The binder covers a patch of strands and loops, bordered by helices, on a bacterial YokE-like PH domain-containing protein.

Target sequence: MKLTEKKKEEWEKLLRDTALIGPIDTIQEHTQGDLWEFGSQTRGNYFFSTEKFVFVGGLGGLTNFSVPYKNIKELKLCNIGGLIPIIPTGIKVTYTDENGKSVKKKCSVMKRKDWLAYLQEKSGIS

Starting binder, 66 residues: SREAIRDIFEDYFQFFQELLAERDRAIARREREGRAGGPLDDDEIEVEVFVPEYFQDLIELARLLA

The two are predicted to dock like this:
Amino acid sequence: MKLTEKKKEEWEKLLRDTALIGPIDTIQEHTQGDLWEFGSQTRGNYFFSTEKFVFVGGLGGLTNFSVPYKNIKELKLCNIGGLIPIIPTGIKVTYTDENGKSVKKKCSVMKRKDWLAYLQEKSGIS
Amino acid sequence: SREAIRDIFEDYFQFFQELLAERDRAIARREREGRAGGPLDDDEIEVEVFVPEYFQDLIELARLLA
């Protein structure tokens, strides 16, 4: 889903001002979706910059993450949901954070197979 | 702020309109392929998950703007 040039510039300023992307990094792709953590979901925006995979959601953008594609270690389709995950709309992204810890994010998006392929290409994981 | 909530509403509403268009395409494709009454494919499941969630969010955002 394509941003207008005005929206793209507004989002780029926000992402740069909050250090979620670098000062000369640019948004290449965008979609809306959910982040699932600990059995709850947060609605928001996924951004695919030249260098990073980014999520911003929740009240005041307080639920967010930013990960360089080079730090992504595993990508696979997953189910989401509560006790028994049965909703097949997820991508599980495993990456190494800035402290060297392994982190997993369950990202729920439309056309998840297309976005999986996009992330695989950007990160070099097959 | 109310302006920030209105901006979020407009973004979600635009995305919701795209979801409804995708749902219409999925229905037409399912009929063309003779799969009415059979199991949903991945694209159809995605639409069935996202449409009602966005609808709920839009209702809540509209309430906050009232």
């Amino acid at each position: 889903m394509k941003l207008t040039e005005k929206k793209k510039e507004e989002w780029e300023k926000l992402l740069r001002d909050t250090a979620l992307i670098g000062p000369i990094d640019t948004i290449q792709e965008h979609t809306q979706g959910d982040l699932w953590e600990f059995g709850s979901q947060t609605r928001g925006n996924y951004f695919f910059s030249t260098e990073k995979f980014v999520f911003v959601g929740g009240l005041g953008g307080l639920t967010n993450f930013s990960v360089p594609y080079k730090n992504i270690k595993e990508l696979k389709l997953c189910n989401i949901g509560g006790l028994i995950p049965i909703i097949p709309t997820g991508i599980k992204v495993t990456y190494t954070d800035e402290n060297g810890k392994s982190v997993k994010k369950k990202c729920s998006v439309m056309k998840r197979k297309d976005w999986l392929a996009y992330l695989q290409e950007k990160s070099g994981i097959s | 702020s109310r302006e920030a909530i209105r901006d979020i509403f407009e973004d979600y509403f635009q995305f919701f309109q795209e979801l409804l268009a995708e749902r219409d395409r999925a229905i037409a494709r399912r009929e063309r392929e003779g799969r009415a009454g059979g199991p949903l494919d991945d694209d159809e499941i995605e639409v069935e998950v996202f449409v009602p969630e966005y609808f709920q969010d839009l209702i809540e955002l509209a309430r906050l703007l009232a």

The target's strands present Q32, D34, R43 and S108. Its loops add M1, I87, P88, T89, V109, M110 and K111, and its helices supply K7, R112 and K113. The binder lays two helices across this mix of nonpolar, polar and charged groups.

Every structure and binding outcome here is predicted, and none is measured. Each variant is made from the working design, the best so far, and compared with it. Changes always refer to binder residues, and the residues they contact belong to the target.

## Variant 1: E18L/E46I

E18, on the first helix, touches M1. E46, on the second, rests on T89 and M110 and hydrogen bonds to the backbone of K111 and R112. The pair is predicted to make a much looser binder, with no reliable placement on the target. Isoleucine cannot form those side-chain hydrogen bonds, which may contribute. The starting design stays.

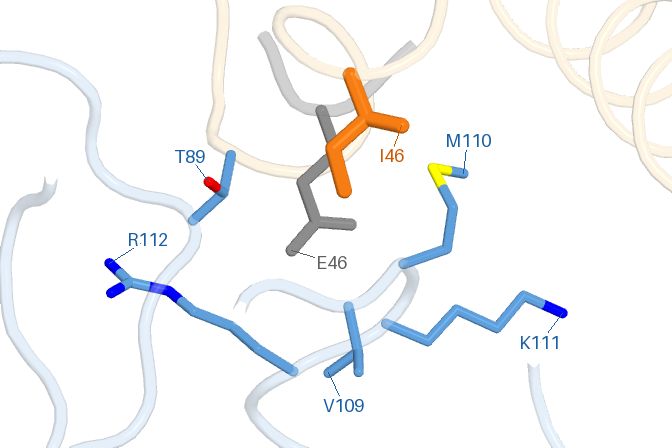
E46I overlaid on the earlier pose near T89, M110, K111 and R112, with the old side chain gray, the new one orange and target residues blue. The close-ups each come from a single predicted structure, whose polar contacts are dashed; the text follows the consensus of the predictions, so the two can differ.

## Variant 2: L19V/A26S/E53G

On the first helix, L19 contacts M110 and A26 has no regular partner. On the second, E53 hydrogen bonds to Q41 and pairs with R43, but lies near the negative D34. The computed outcome is a large loss of binding. No dependable complex emerges to show which change is responsible, and all are dropped.

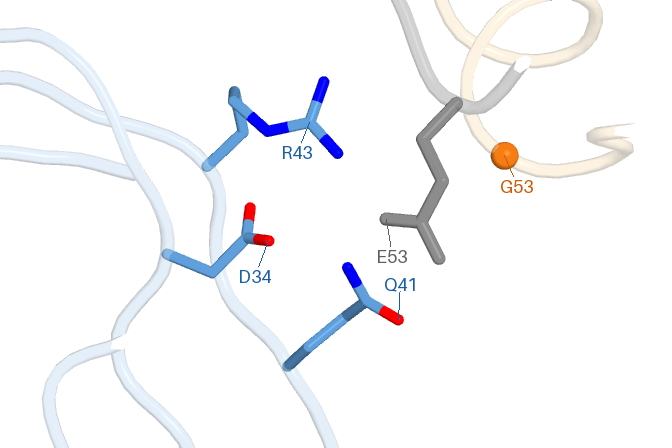
E53G overlaid on the earlier pose near D34, Q41 and R43.

## Variant 3: Y12R/L19V/P52R

Y12, on the first helix, lies against Q32 and R43, and L19 meets M110. P52, on the second, has no lasting contact. Predicted binding moves sharply upward, and this becomes the working design.

V19 keeps M110, R12 touches R43 despite their like charges, and R52 finds no partner. Elsewhere, the binder's E22 reaches K111, D42 reaches P88, and D43 forms a salt bridge with K113. Proline disrupts helices, so replacing it may help the second helix settle, though no change is isolated.

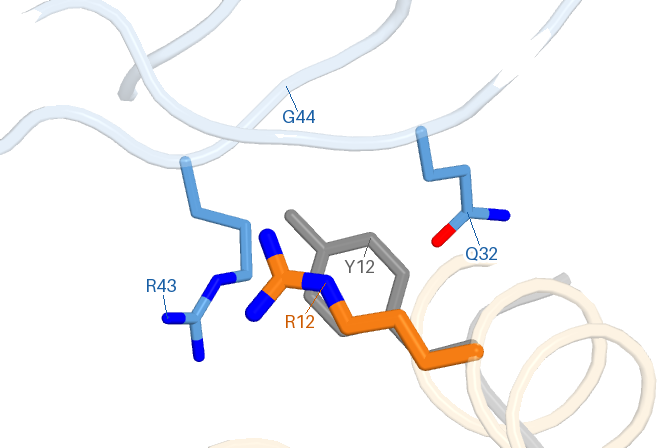
Y12R beside the target's Q32, R43 and G44.

## Variant 4: F13L/E53G

F13, on the first helix, makes no consistent contact, while E53 still sits among D34, Q41 and R43. Modelled affinity goes up, and both changes are carried forward.

L13 stays out of the interface, and G53 hydrogen bonds to R43 through its backbone. Removing a negative charge near D34 may help. E53G also appeared in variant 2, however, so its effect probably depends on the accompanying residues.

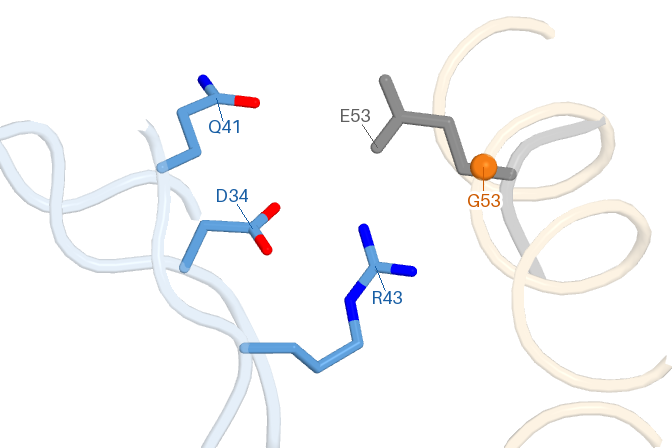
E53G beside the target's D34, Q41 and R43.

## Variant 5: F15W/Y54Q

F15, on the first helix, lies over M1 and Q32. Y54, on the second, hydrogen bonds to Q32 and leans on R43. These changes are expected to loosen binding greatly and are discarded. The binder's position becomes uncertain. Tryptophan may fit poorly, or glutamine may miss the broad contact that a ring offers arginine.

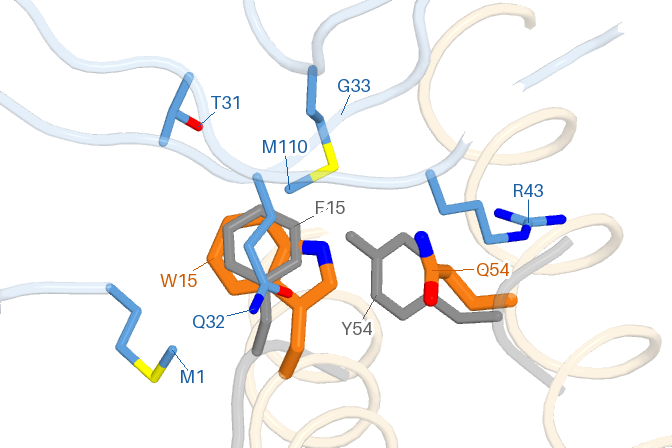
F15W/Y54Q with the target's M1, Q32, R43 and M110.

## Variant 6: F15S/E46N

F15 covers M1 and Q32. E46 contacts T89 and M110, bonds to the K111 backbone and now forms a salt bridge with R112. The predicted result is a large loss of binding, so the working design stands.

S15 only grazes Q32, and the binder's D11 loses its backbone hydrogen bond there. N46 keeps T89 and bonds to the V109 backbone, but gives up M110, K111 and R112. Both replacements seem too small for their sites.

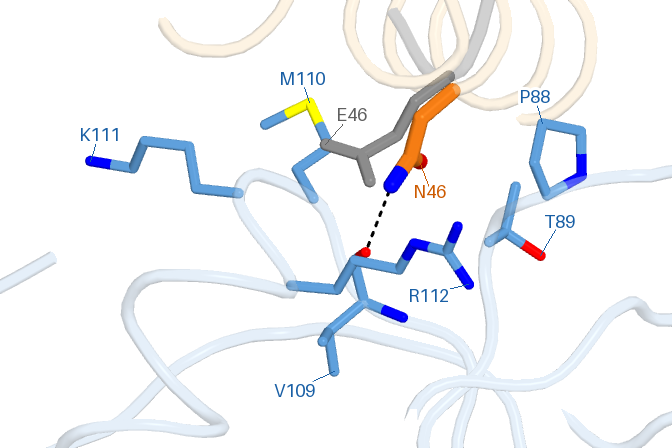
E46N among the target's T89, V109, M110, K111 and R112.

## Variant 7: F15W/E18D

F15 and E18, a helical turn apart, both touch M1, and F15 also meets Q32. Computed binding heads steeply downward, leaving no trustworthy pose, and neither change is kept. F15W has now accompanied two large losses, which suggests a poor fit without proving it.

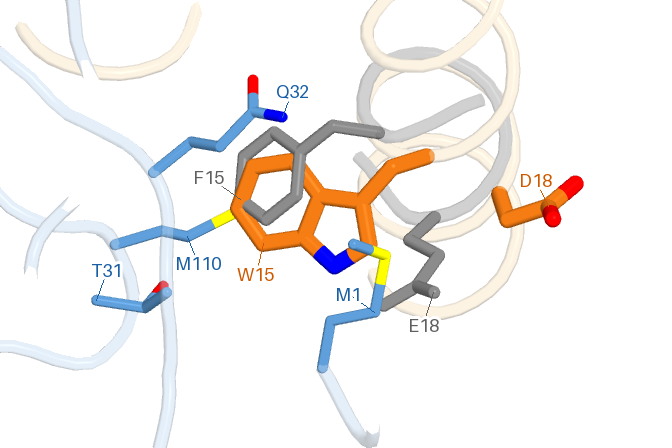
F15W/E18D overlaid on the earlier pose near M1, Q32 and M110.

## Variant 8: E31A/E46Q

E31, on the first helix, has no steady partner, whereas E46 engages T89, M110, K111 and R112. Predicted affinity falls a long way, and the variant is set aside without a settled pose. Glutamine preserves glutamate's length but not its charge, so attraction to this basic loop region may matter. An indirect effect of E31A remains possible.

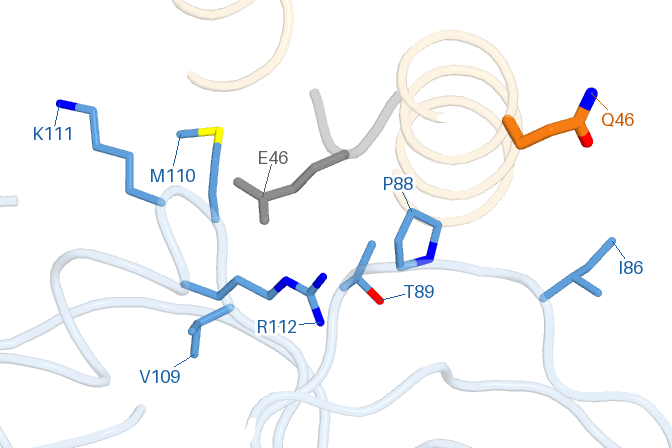
E46Q overlaid on the earlier pose near T89, M110, K111 and R112.

## Variant 9: F15N/E46N

Again the changes replace the ring over M1 and Q32 and the glutamate paired with R112. They are predicted to give a far looser binder and are not retained.

N15 touches both M1 and Q32, while N46 again trades M110, K111 and R112 for the V109 backbone. Keeping the partners of position 15 does not rescue the design. Suspicion falls on E46N, although asparagine also offers much less nonpolar surface than phenylalanine.

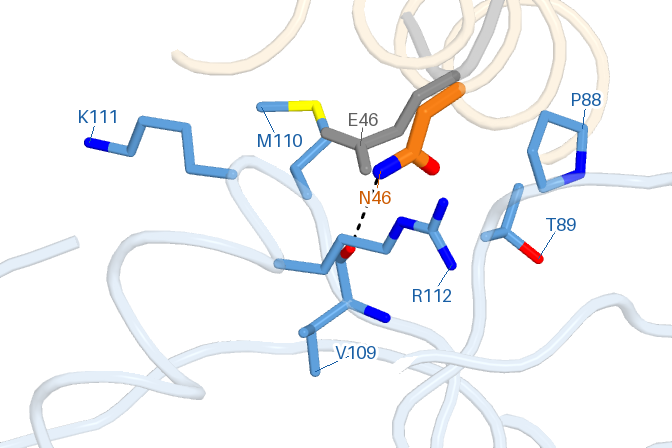
E46N with the target's P88, T89, V109, M110 and R112.

## Variant 10: D11K/F50N/D57M

D11, on the first helix, pairs with K7 and makes a backbone hydrogen bond with Q32. On the second, F50 spans T89, S108, V109 and M110, and D57 pairs with R43. The modelled outcome is a severe loss of binding, and the working design is unchanged. No clear pose is found. Removing two salt bridges and a central ring together offers several plausible causes.

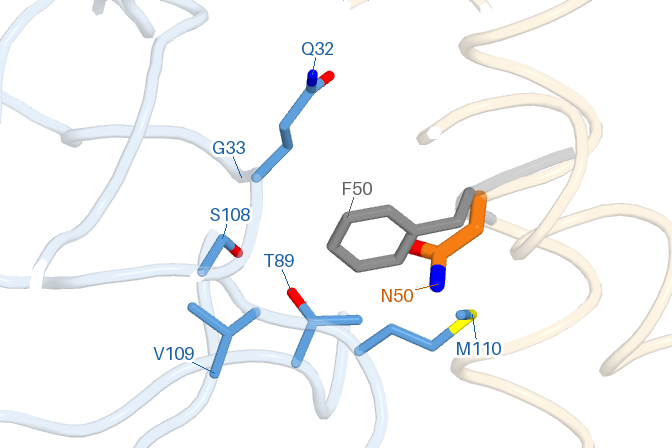
F50N overlaid on the earlier pose near T89, S108, V109 and M110.

## Variant 11: E18M/V49L

E18 touches M1, and V49, on the second helix, sits against I87 and T89. The predicted direction for binding is strongly downward, so both changes are dropped. There is no credible complex to explain this. Leucine may crowd a spot suited to valine, but E18M could also be responsible.

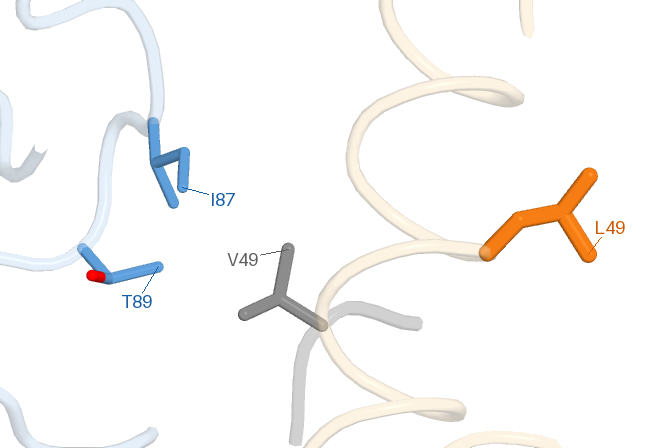
V49L overlaid on the earlier pose near I87 and T89.

## Variant 12: Q14E/F15T/E18K

These first-helix residues all approach M1: Q14 brushes it, E18 touches it, and F15 covers it along with Q32. Expected affinity drops sharply, with no stable placement, and the variant is abandoned. Losing the ring at 15 is a plausible cause, confounded by two changes in charge.

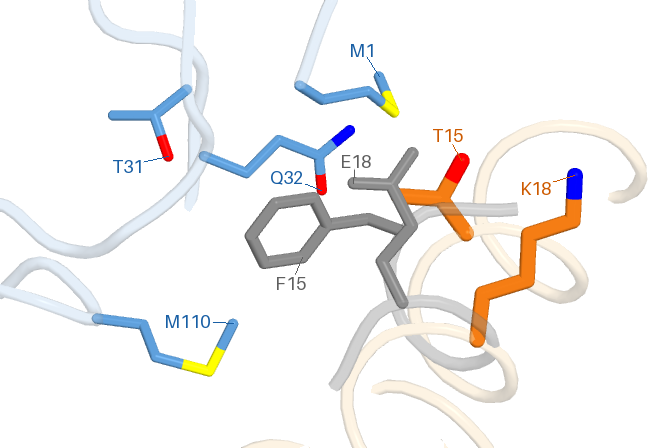
F15T/E18K overlaid on the earlier pose near M1, Q32 and M110.

## Variant 13: E18W/D24R

On the first helix, E18 contacts only M1, and D24 has no regular partner. The pair is predicted to make a tighter binder and becomes the working design.

W18 lies on M110 and K111 instead of M1, and the binder's F15 and V47 also gain contact with M110. The broad indole ring probably helps bury methionine and the hydrocarbon part of lysine. R24 finds no partner, though an indirect contribution cannot be excluded.

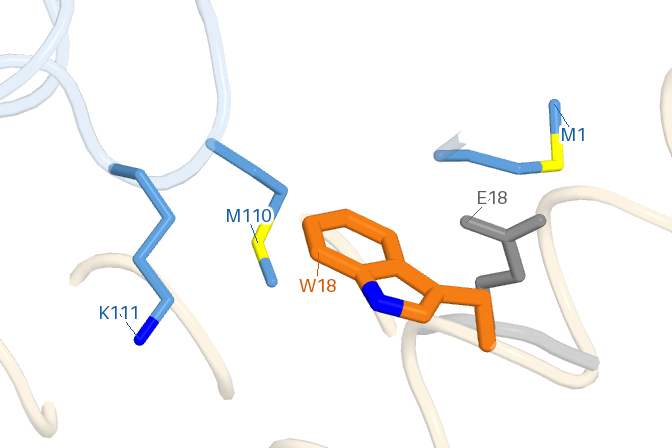
E18W with the target's M1, M110 and K111.

## Variant 14: E22R/F50W

E22, on the first helix, contacts M110 and forms a salt bridge with K111. F50 covers T89 and S108 through M110. The computed outcome is a large loss of binding, and neither change survives.

R22 keeps touching both partners but loses the salt bridge. W50 adds G33 and D34, while F15 loses M110, D43 loses K113, and E46 loses its bond to the R112 backbone. The larger ring may displace the binder, and arginine may repel K111.

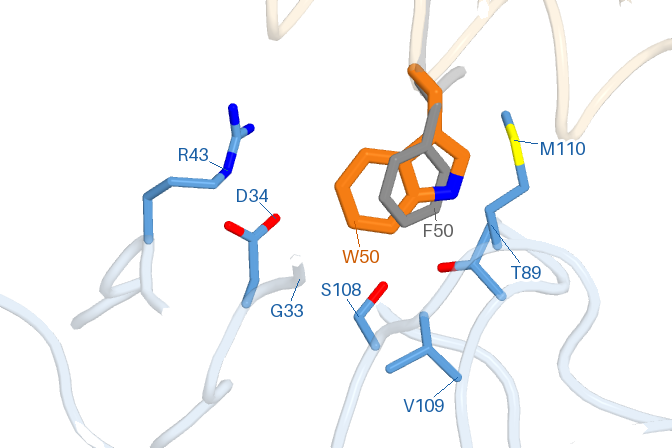
F50W among the target's G33, D34, T89, S108 and M110.

## Variant 15: D11Y/R12K/F15K

D11 engages K7 and Q32, R12 touches R43, and F15 now spans M1, Q32 and M110. Modelled binding turns steeply downward, and the working design holds. The pose is unresolved, but removing an acid and burying a lysine could both be costly on this basic surface.

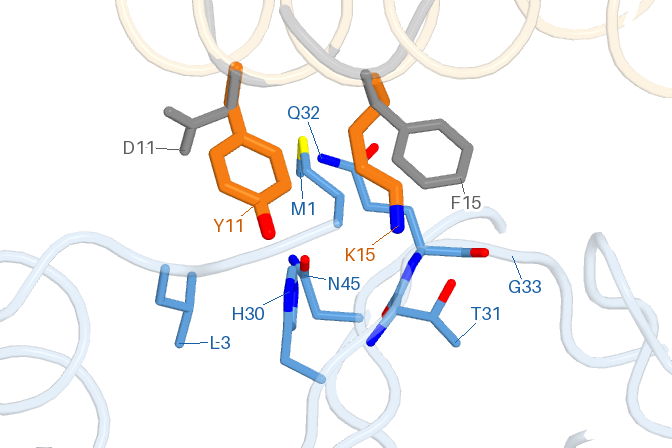
D11Y/F15K overlaid on the earlier pose near M1, T31 and Q32.

## Variant 16: D11Q/E22W

D11 and E22 each pair with a target lysine, K7 and K111 respectively, and also contact Q32 and M110. Predicted affinity is much lower, and the changes are discarded. No convincing pose remains. Neither replacement can form a salt bridge, so the first helix may lose two anchors.

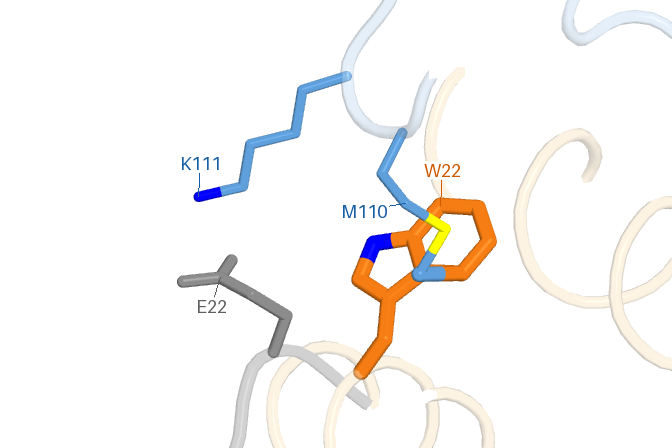
E22W beside the target's M110 and K111.

## Variant 17: R12A/Q14H/D42E

R12 rests on R43, Q14 skims M1, and D42, on the second helix, touches P88. Together the changes are expected to make a much looser binder, and they are not adopted.

E42 keeps P88 and gains a salt bridge with R112, but A12 merely brushes Q32 and H14 has no steady partner. The F15 contact with M110, the D43 bridge to K113 and the E46 bond to the R112 backbone disappear. The new ion pair apparently cannot offset these losses.

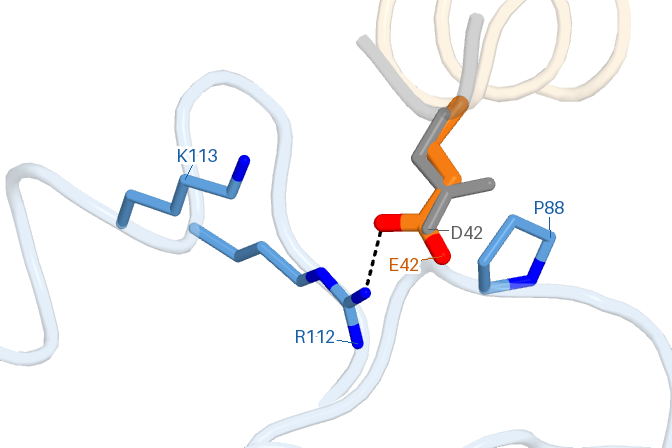
D42E beside the target's P88, R112 and K113.

## Variant 18: W18E/V47T/G53I

W18 covers M110 and K111. On the second helix, V47 touches M110 and the backbone of G53 bonds to R43. The predicted outcome is a loss of binding, so the working design remains.

E18 returns to M1, T47 leaves the target, and I53 touches R43 without the hydrogen bond. F15 loses M110, F50 loses S108, and E46 loses its bond to the R112 backbone. This fits the idea that enclosing M110 helps, although G53I may share the blame.

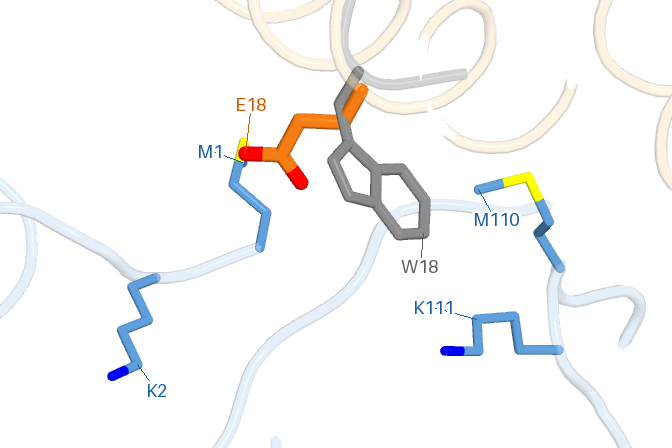
W18E with the target's M1, M110 and K111.

## Variant 19: D11N/Q14L/F15E

D11 holds K7 and Q32, Q14 lightly meets M1, and F15 lies across M1, Q32 and M110. Computed binding moves far downward, and the changes are dropped. The binder has no well-defined position. Neutralizing D11 and placing a charge between two methionines are both plausible causes.

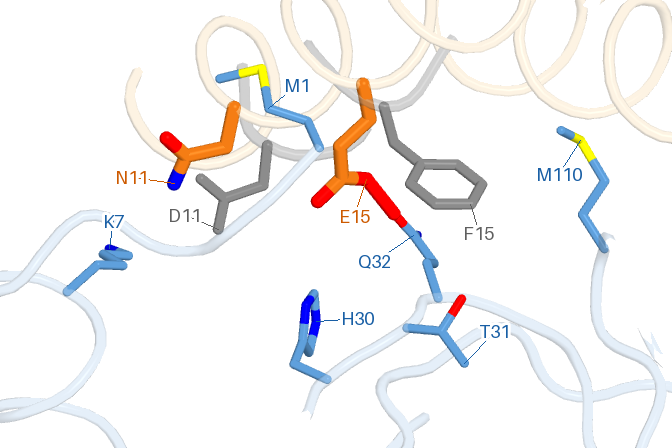
F15E/D11N with the target's M1, K7, Q32 and M110.

## The final design

The best design is variant 13, which carries Y12R/F13L/E18W/L19V/D24R/P52R/E53G. It is predicted to bind far better than the start, with a confidently modelled interface.

Final sequence: SREAIRDIFEDRLQFFQWVLAERRRAIARREREGRAGGPLDDDEIEVEVFVRGYFQDLIELARLLA

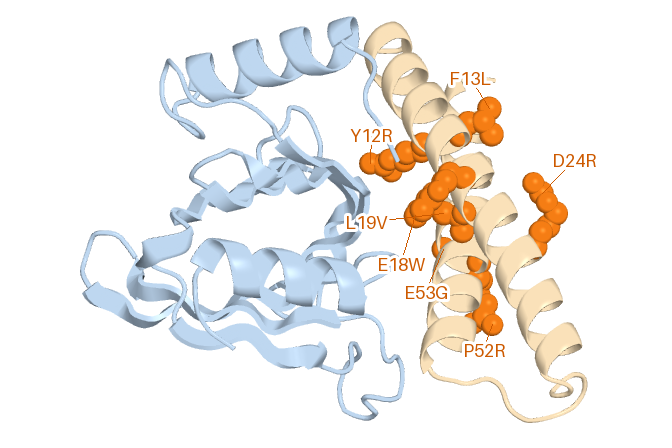
The final complex, with the target pale blue, the binder pale orange and side chains that differ from the start as orange spheres.

## What this target wants

The predictions favor nonpolar cover around the target's M110, supplied by the binder's F15, W18, V19, V47 and F50. They favor phenylalanine at 15 and 50, a broad ring at 18, and compact V49 against I87 and T89, with I45 on P88.

Around this core, they favor acids facing the target's basic residues: D11 at K7, E22 at K111, D43 at K113 and D57 at R43. Position 46 appears to need glutamate's length and charge to reach the K111 and R112 backbone. Near R43, the favored arrangement combines R12, G53 and Y54, which also hydrogen bonds to Q32.

The predictions argue against removing or reversing the charges at 11, 22 and 46, resizing the rings at 15 and 50, or adding contacts at the expense of existing ones. Because every variant combines changes, these preferences are inferences about sets of residues more than verdicts on any one.